Designing a minibinder against the type IV pilus assembly protein PilZ

A phenylalanine in an arginine-rich loop is the most distinctive residue of this site on the type IV pilus assembly protein PilZ. The site runs from that N-terminal loop, through a short helical stretch, to an alanine-rich helix near the C terminus.

Target sequence: MERRRHARIFLKAYGLNQSCRLHMDGRDRIAQLIDISPGGSRMLLADGNAMPAQGVRGTLLRGENFQLAYLKDVAYTVAWVSGSEFGASFDVDLDASVSGLQADLADLAG

Starting binder, 80 residues: SEVERVMRHIANNLKALLEATQNSPKFEEANEMIGAFFIQAKRAERKGASADELRKLLEDFKKEFTKKFGLEDLELPPEQ

Backbone model:
């Protein structure tokens, strides 16, 4: 199955608190969800702990201040690391289109 | 309803504009403008804006956005 390239959406564009909870390297961590698409997310880790290695698996448990059913318990693999950010590639695409993500984020903001 | 169709039309156009700016050095600014507009459109819908009012909001936004990002020649999805 070929994965489609998806446009990425910044949560900040919708004025949302970007905090989310991850489980990775045997512990829960708080990250900022910088952008999102059905296929992945860019995460900022500012908790003072070590950055993951590329290839590490983790789980996006939930948004701390926003609720989207398809963003609960999402398995990912770390695709890249740069500074305090890493790219999460979702092991299975979210059950949402780019347009659906945009609409849901706009609804949460309003 | 016709309002629901126009809101889907808006979503389709905003997706196209997002895709068109993905590789731009101004990508973050484009994303912020699109998000702010979608919030505006959703609020207008909730306040009872007509389909024609929503179409005008989109057309005004498209003109401003495409001029700002140099996308005047971009073909955007037609209303379904």
């Amino acid at each position: 199955m070929e994965r489609r390239r998806h446009a990425r959406i910044f949560l900040k564009a919708y004025g949302l608190n970007q905090s989310c909870r991850l489980h990775m390297d045997g512990r829960d961590r708080i990250a900022q969800l910088i952008d999102i698409s059905p296929g992945g997310s860019r995460m900022l880790l500012a908790d003072g702990n070590a950055m993951p290695a590329q290839g590490v698996r983790g789980t996006l448990l939930r948004g701390e201040n926003f609720q989207l059913a398809y963003l609960k318990d999402v398995a990912y693999t770390v695709a890249w690391v740069s500074g305090s950010e890493f790219g999460a590639s979702f092991d299975v695409d979210l059950d949402a289109s780019v347009s659906g993500l945009q609409a849901d984020l706009a609804d949460l903001a309003g | 309803s016709e309002v629901e169709r126009v809101m889907r039309h808006i979503a389709n156009n905003l997706k196209a504009l997002l895709e068109a700016t993905q590789n731009s050095p101004k990508f973050e600014e484009a994303n912020e403008m699109i998000g702010a507009f979608f919030i505006q459109a959703k609020r207008a819908e909730r306040k009872g804006a007509s389909a024609d009012e929503l179409r005008k909001l989109l057309e005004d936004f498209k003109k401003e956005f495409t001029k700002k990002f140099g996308l005047e020649d971009l073909e955007l999805p037609p209303e379904q």

All structures and binding effects described here are computed predictions, and none has been measured in a laboratory.

At the start, binder helix 1 lies against target A7 and V98. On binder helix 2, F27, E28 and N31 gather around target F10, while F38, I39 and K42 meet the target's C-terminal helix around A106. Each mutant is made from, and compared with, the best design so far, called the incumbent. Residues belong to the binder unless labelled as the target's.

1. For E28D, the model expects binding to fall. Both side chains rest against target F10 from helix 2, so the contacts do not explain the loss. Aspartate keeps the charge but is one methylene shorter, which may place its carboxylate less well. The starting design remains the incumbent.

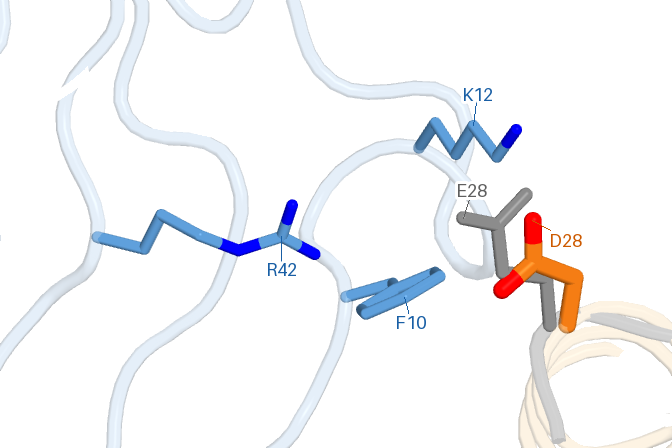
E28D, with the old side chain in gray, the new one in orange, and target F10, K12 and R42 in blue. These views use one predicted model apiece and draw its polar contacts as dashes; the text goes by what most predictions agree on, which may be fewer bonds.

2. The E19Y mutant is predicted to bind better. The glutamate on helix 1 only grazes target A7, whereas tyrosine lies against target H6, A7 and V98. Its broad ring probably helps by spanning the target's loop and C-terminal helix. E19Y is carried forward.

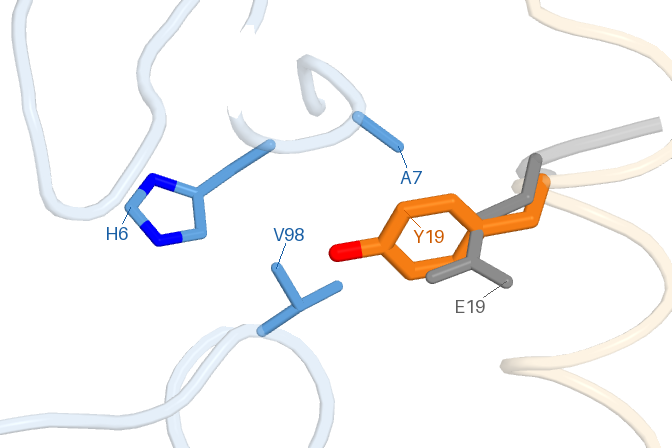
E19Y beside target H6, A7 and V98.

3. L14N with L18Q is predicted to reduce affinity sharply. In the incumbent, L14 brushes target Q102 and L18 sits against target A7 and I9; the mutant cannot be placed reliably on the target. Two polar amides may spoil a nonpolar contact or unsettle helix 1, but their effects cannot be separated. Both leucines stay.

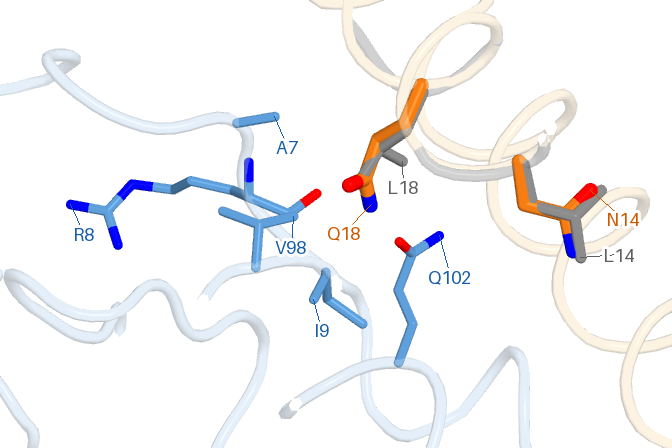
L14N and L18Q, laid onto the earlier design's pose, with target A7, R8, I9, V98 and Q102.

4. Carrying Y19D and E32W, the modelled complex appears less stable than the incumbent. Aspartate gives up the ring's contacts with target H6 and V98 and scarcely reaches target A7, although Q22 now meets that alanine. On helix 2, tryptophan keeps the contact with target A13 but loses the salt bridge to target K12. Either change could be responsible, and neither is kept.

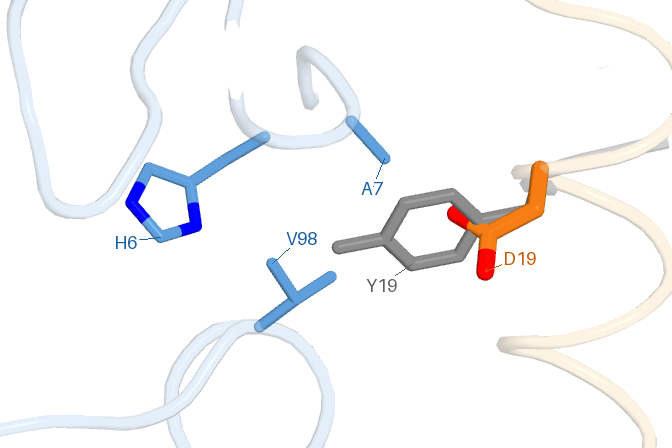
Y19D with target H6, A7 and V98.

5. For F38Q, the model expects binding to fall steeply. The phenylalanine on helix 2 covers target Q102, A103 and A106, and with glutamine no dependable binding arrangement emerges. The methyl groups of those alanines offer an amide no hydrogen bonds, so the patch probably needs a nonpolar partner. F38 stays.

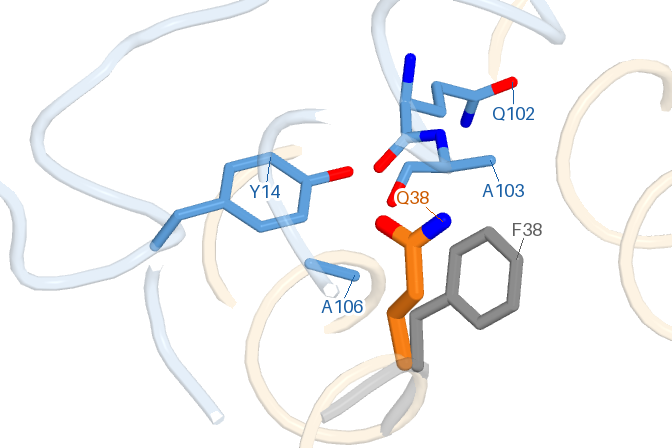
F38Q, superimposed on the earlier design's pose, with target Y14, Q102, A103 and A106.

6. The L18T mutant is predicted to bind far worse. Threonine gains a hydrogen bond to target Q102 but abandons leucine's packing against target A7 and I9. The polar bond seems a poor exchange for hydrophobic contact, and a beta-branched residue also suits a helix less well. L18 is retained.

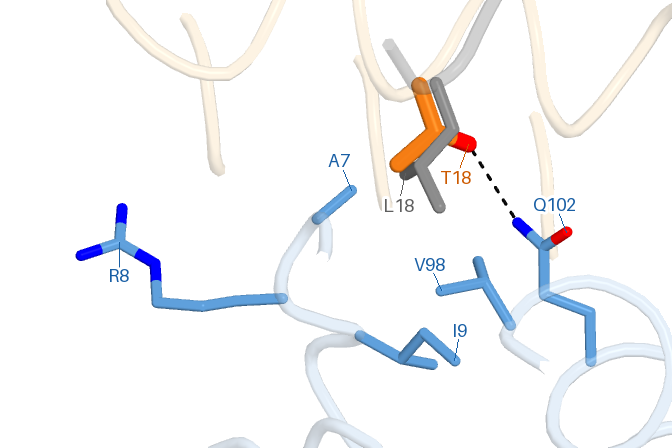
L18T among target A7, R8, I9, V98 and Q102.

7. F38M, compared with the incumbent, is predicted to reduce affinity. Methionine still touches target Q102 and A106 but misses target A103, while R43 gains a hydrogen bond to the backbone of target G110. The loss is milder than with glutamine, plausibly because methionine stays nonpolar, though here it covers less than the ring. The incumbent stands.

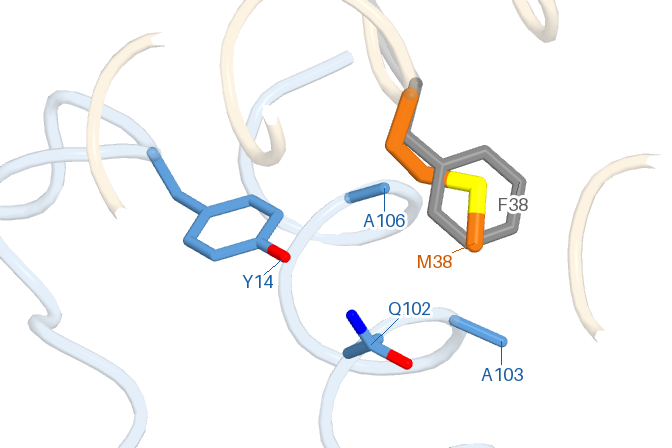
F38M facing target Y14, Q102, A103 and A106.

8. Carrying K15E, the computed complex appears more stable than the incumbent. Lysine on helix 1 only skims target S99 and Q102, whereas glutamate settles against target V98 and S99. No salt bridge appears, so the benefit of this charge reversal may lie in closer fit. K15E joins E19Y in the incumbent.

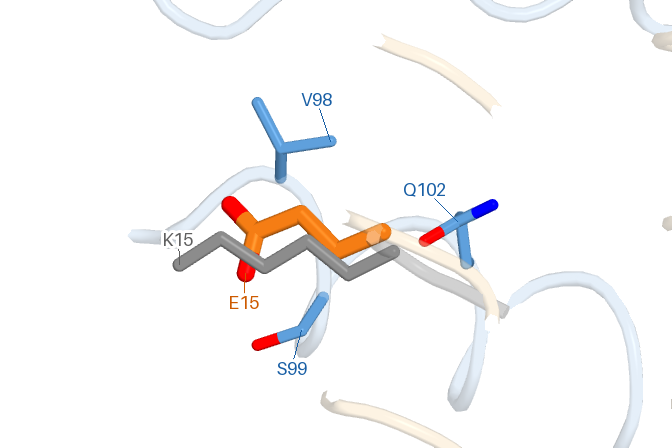
K15E near target V98, S99 and Q102.

9. For E32F, the model expects binding to hold. Phenylalanine keeps the contact with target A13 and lies along target K12, but the salt bridges from both E32 and E28 to that lysine disappear. New packing seems roughly to repay the lost charge pairing. The change is not adopted.

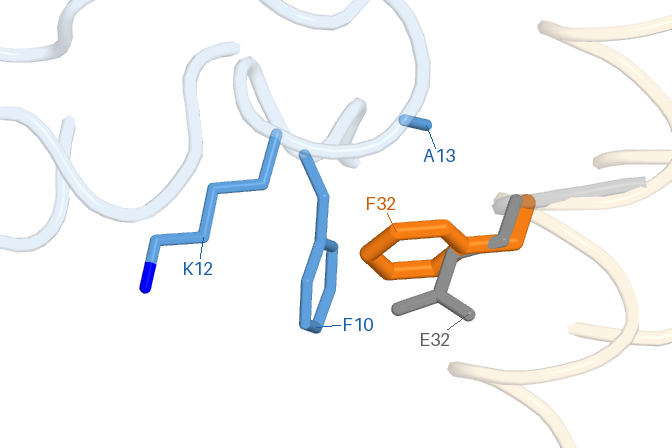
E32F with target F10, K12 and A13.

10. The mutant combining A36P and F38M is predicted to bind better. Proline, like alanine, hardly reaches target A13, but M38 now meets target Y14 as well as target Q102, A103 and A106. On helix 1, A11 gains packing against target S99 and a backbone hydrogen bond to target Q102, and E15 bonds to the backbone of target S99. Y19 loses its contact with target V98 and its bond to the backbone of target A7. Since F38M alone fares worse in mutant 7, proline may reshape helix 2 to seat the methionine, although that earlier mutant also lacks K15E. Both changes are carried forward.

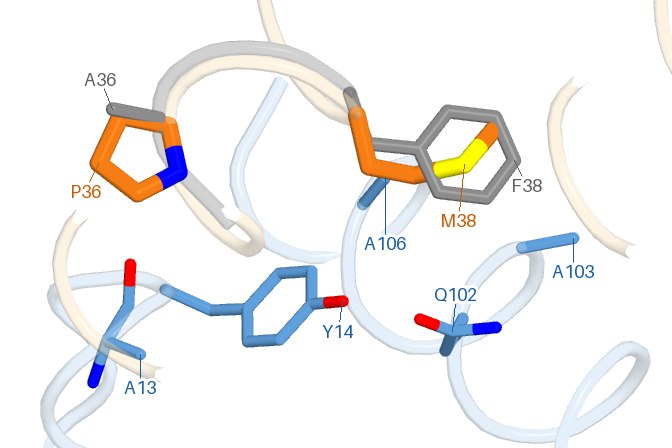
A36P and F38M with target A13, Y14, Q102, A103 and A106.

11. I39V is predicted to preserve affinity. Valine is one carbon smaller, yet it reaches the same target residues from helix 2: Y14, A106 and A109. The extra carbon apparently adds little, and the incumbent keeps I39.

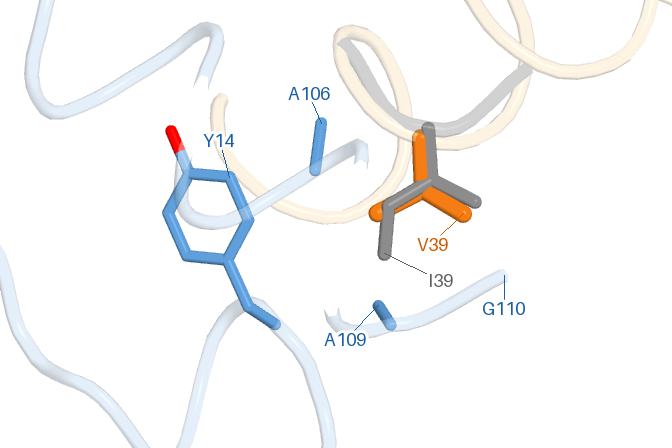
I39V beside target Y14, A106, A109 and G110.

12. Carrying F27D, the modelled complex appears less stable than the incumbent. The ring on helix 2 lies against target R8 and F10, whereas aspartate makes only glancing contact with the latter. Helix 1 also trades contacts: A11 leaves target S99 and Q102, while L18 picks up target I9 and Y19 target V98. Even beside an arginine, a broad nonpolar surface seems more useful than a short acid. F27 stays.

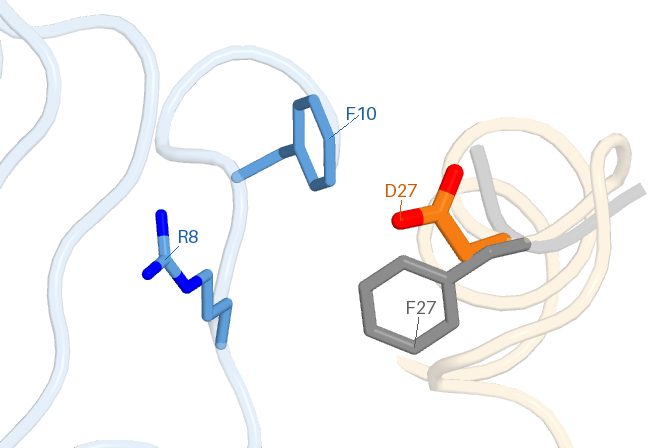
F27D with target R8 and F10.

13. For N12S with G35I, the model expects binding to fall greatly. In the incumbent, N12 on helix 1 hydrogen-bonds to target S99, and G35 on helix 2 just touches target A13 and Y14. The mutant has no trustworthy placement. Isoleucine may crowd a tight gap, or serine may fall short of its partner, and the pair cannot tell us which. Neither is kept.

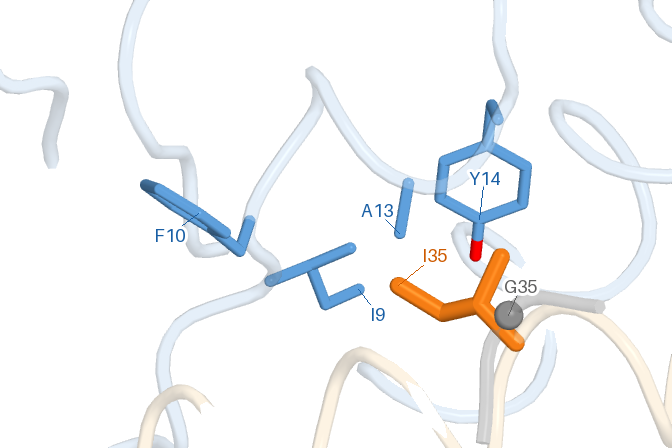
G35I with target I9, F10, A13 and Y14.

14. The D60E mutant is predicted to bind much as the incumbent does. Position 60 is on helix 3, where neither acid makes lasting contact with the target, so little effect is unsurprising. D60 remains.

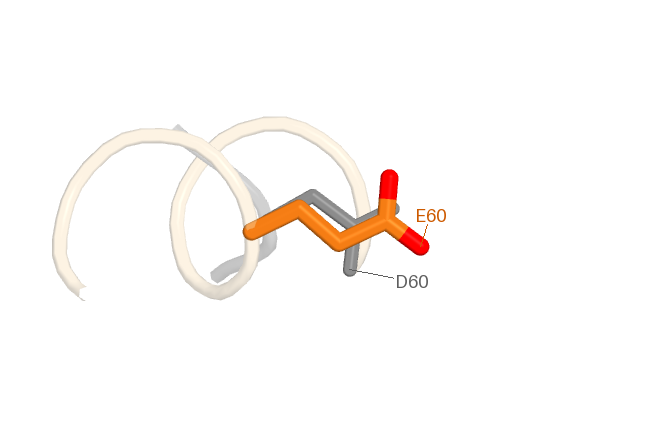
D60E, with no target residue near enough to be drawn.

15. M38E is predicted to reduce affinity severely. Glutamate hydrogen-bonds to target Y14 and the backbone of target A103, but packs against only target Q102 and A106. A11 also loses its hold on target S99 and Q102, and E15 its bond to that serine's backbone. The new hydrogen bonds probably cannot repay the cost of stripping water from a charge. M38 stays.

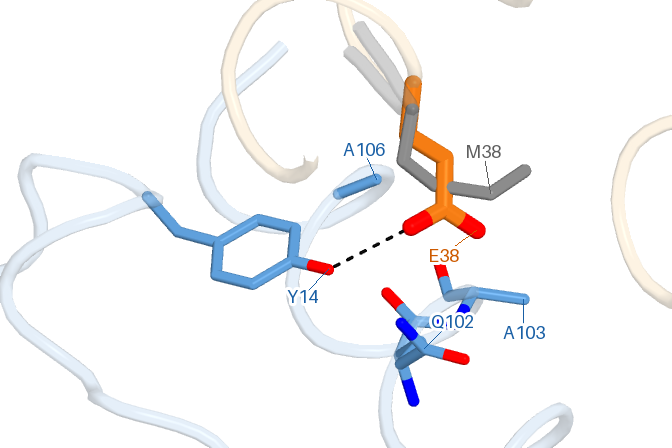
M38E facing target Y14, Q102, A103 and A106.

16. Carrying Y19E, the computed complex appears about as stable as the incumbent. Tyrosine here touches target H6 and bonds to the backbone of target R5, while glutamate merely brushes target A7. This undoes the change in mutant 2 at no evident cost, perhaps because the ring has already stopped bridging to target V98. A residue's worth can thus depend on its background. Y19 is retained.

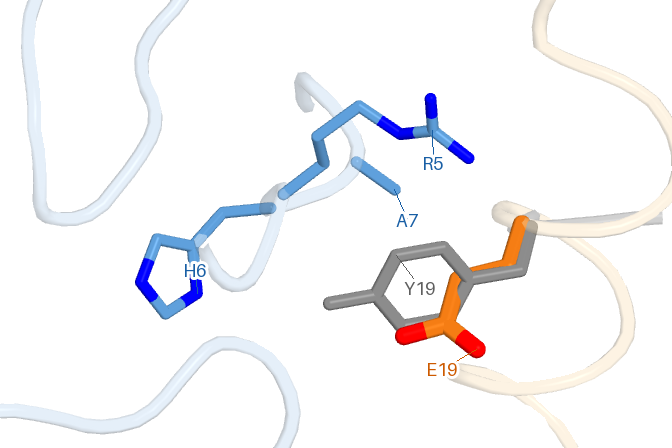
Y19E beside target R5, H6 and A7.

17. For A11L, the model expects binding to hold. Leucine on helix 1 reaches target A103, replacing alanine's packing against target S99 and its backbone hydrogen bonds to target S99 and Q102. Y19 regains its bond to the backbone of target A7, while E15 loses its bond to the backbone of target S99 and M38 leaves target Q102. Gains and losses seem to cancel, and A11 stays.

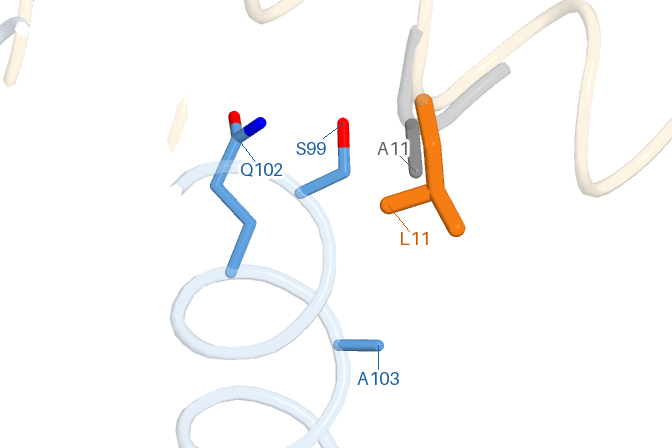
A11L with target S99, Q102 and A103.

The best design overall is mutant 10, which carries K15E, E19Y, A36P and F38M. It is predicted to bind far better than the starting design, and its interface is modelled with confidence.

Final sequence: SEVERVMRHIANNLEALLYATQNSPKFEEANEMIGPFMIQAKRAERKGASADELRKLLEDFKKEFTKKFGLEDLELPPEQ

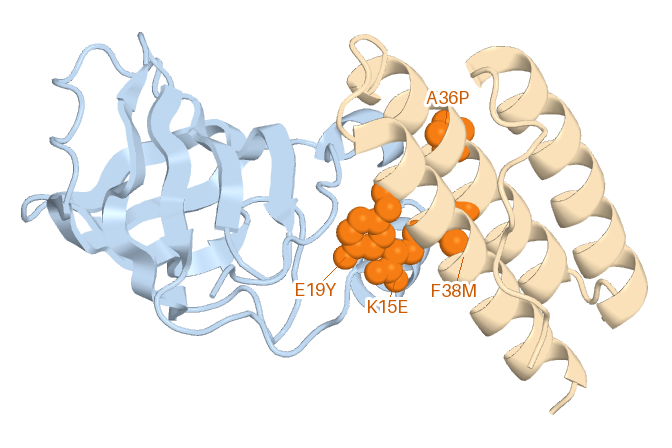
The whole final complex, with the target in pale blue, the binder in pale orange, and the side chains that differ from the start as orange spheres.

The predictions favor hydrophobic anchors at three binder positions: leucine at 18 against target A7, phenylalanine at 27 against target R8 and F10, and a large nonpolar side chain at 38 over target A103 and A106. At 38, methionine comes out ahead of phenylalanine only in the design that also has P36 and E15. Next door, either isoleucine or valine serves at 39.

Around these anchors, the predictions prefer glutamate to lysine at 15, beside target V98 and S99, and glutamate to aspartate at 28, beside target F10 and K12. Tyrosine at 19 seems to help when it also reaches target V98, and positions 11, 32 and 60 show some tolerance. The modelled interface also has N31 bonding to the target loop's backbone and K42 pairing with target D107, though neither is varied here. The predictions argue against polar or charged side chains at 18, 27 and 38, even when they add hydrogen bonds, and against combining serine at 12 with isoleucine at 35.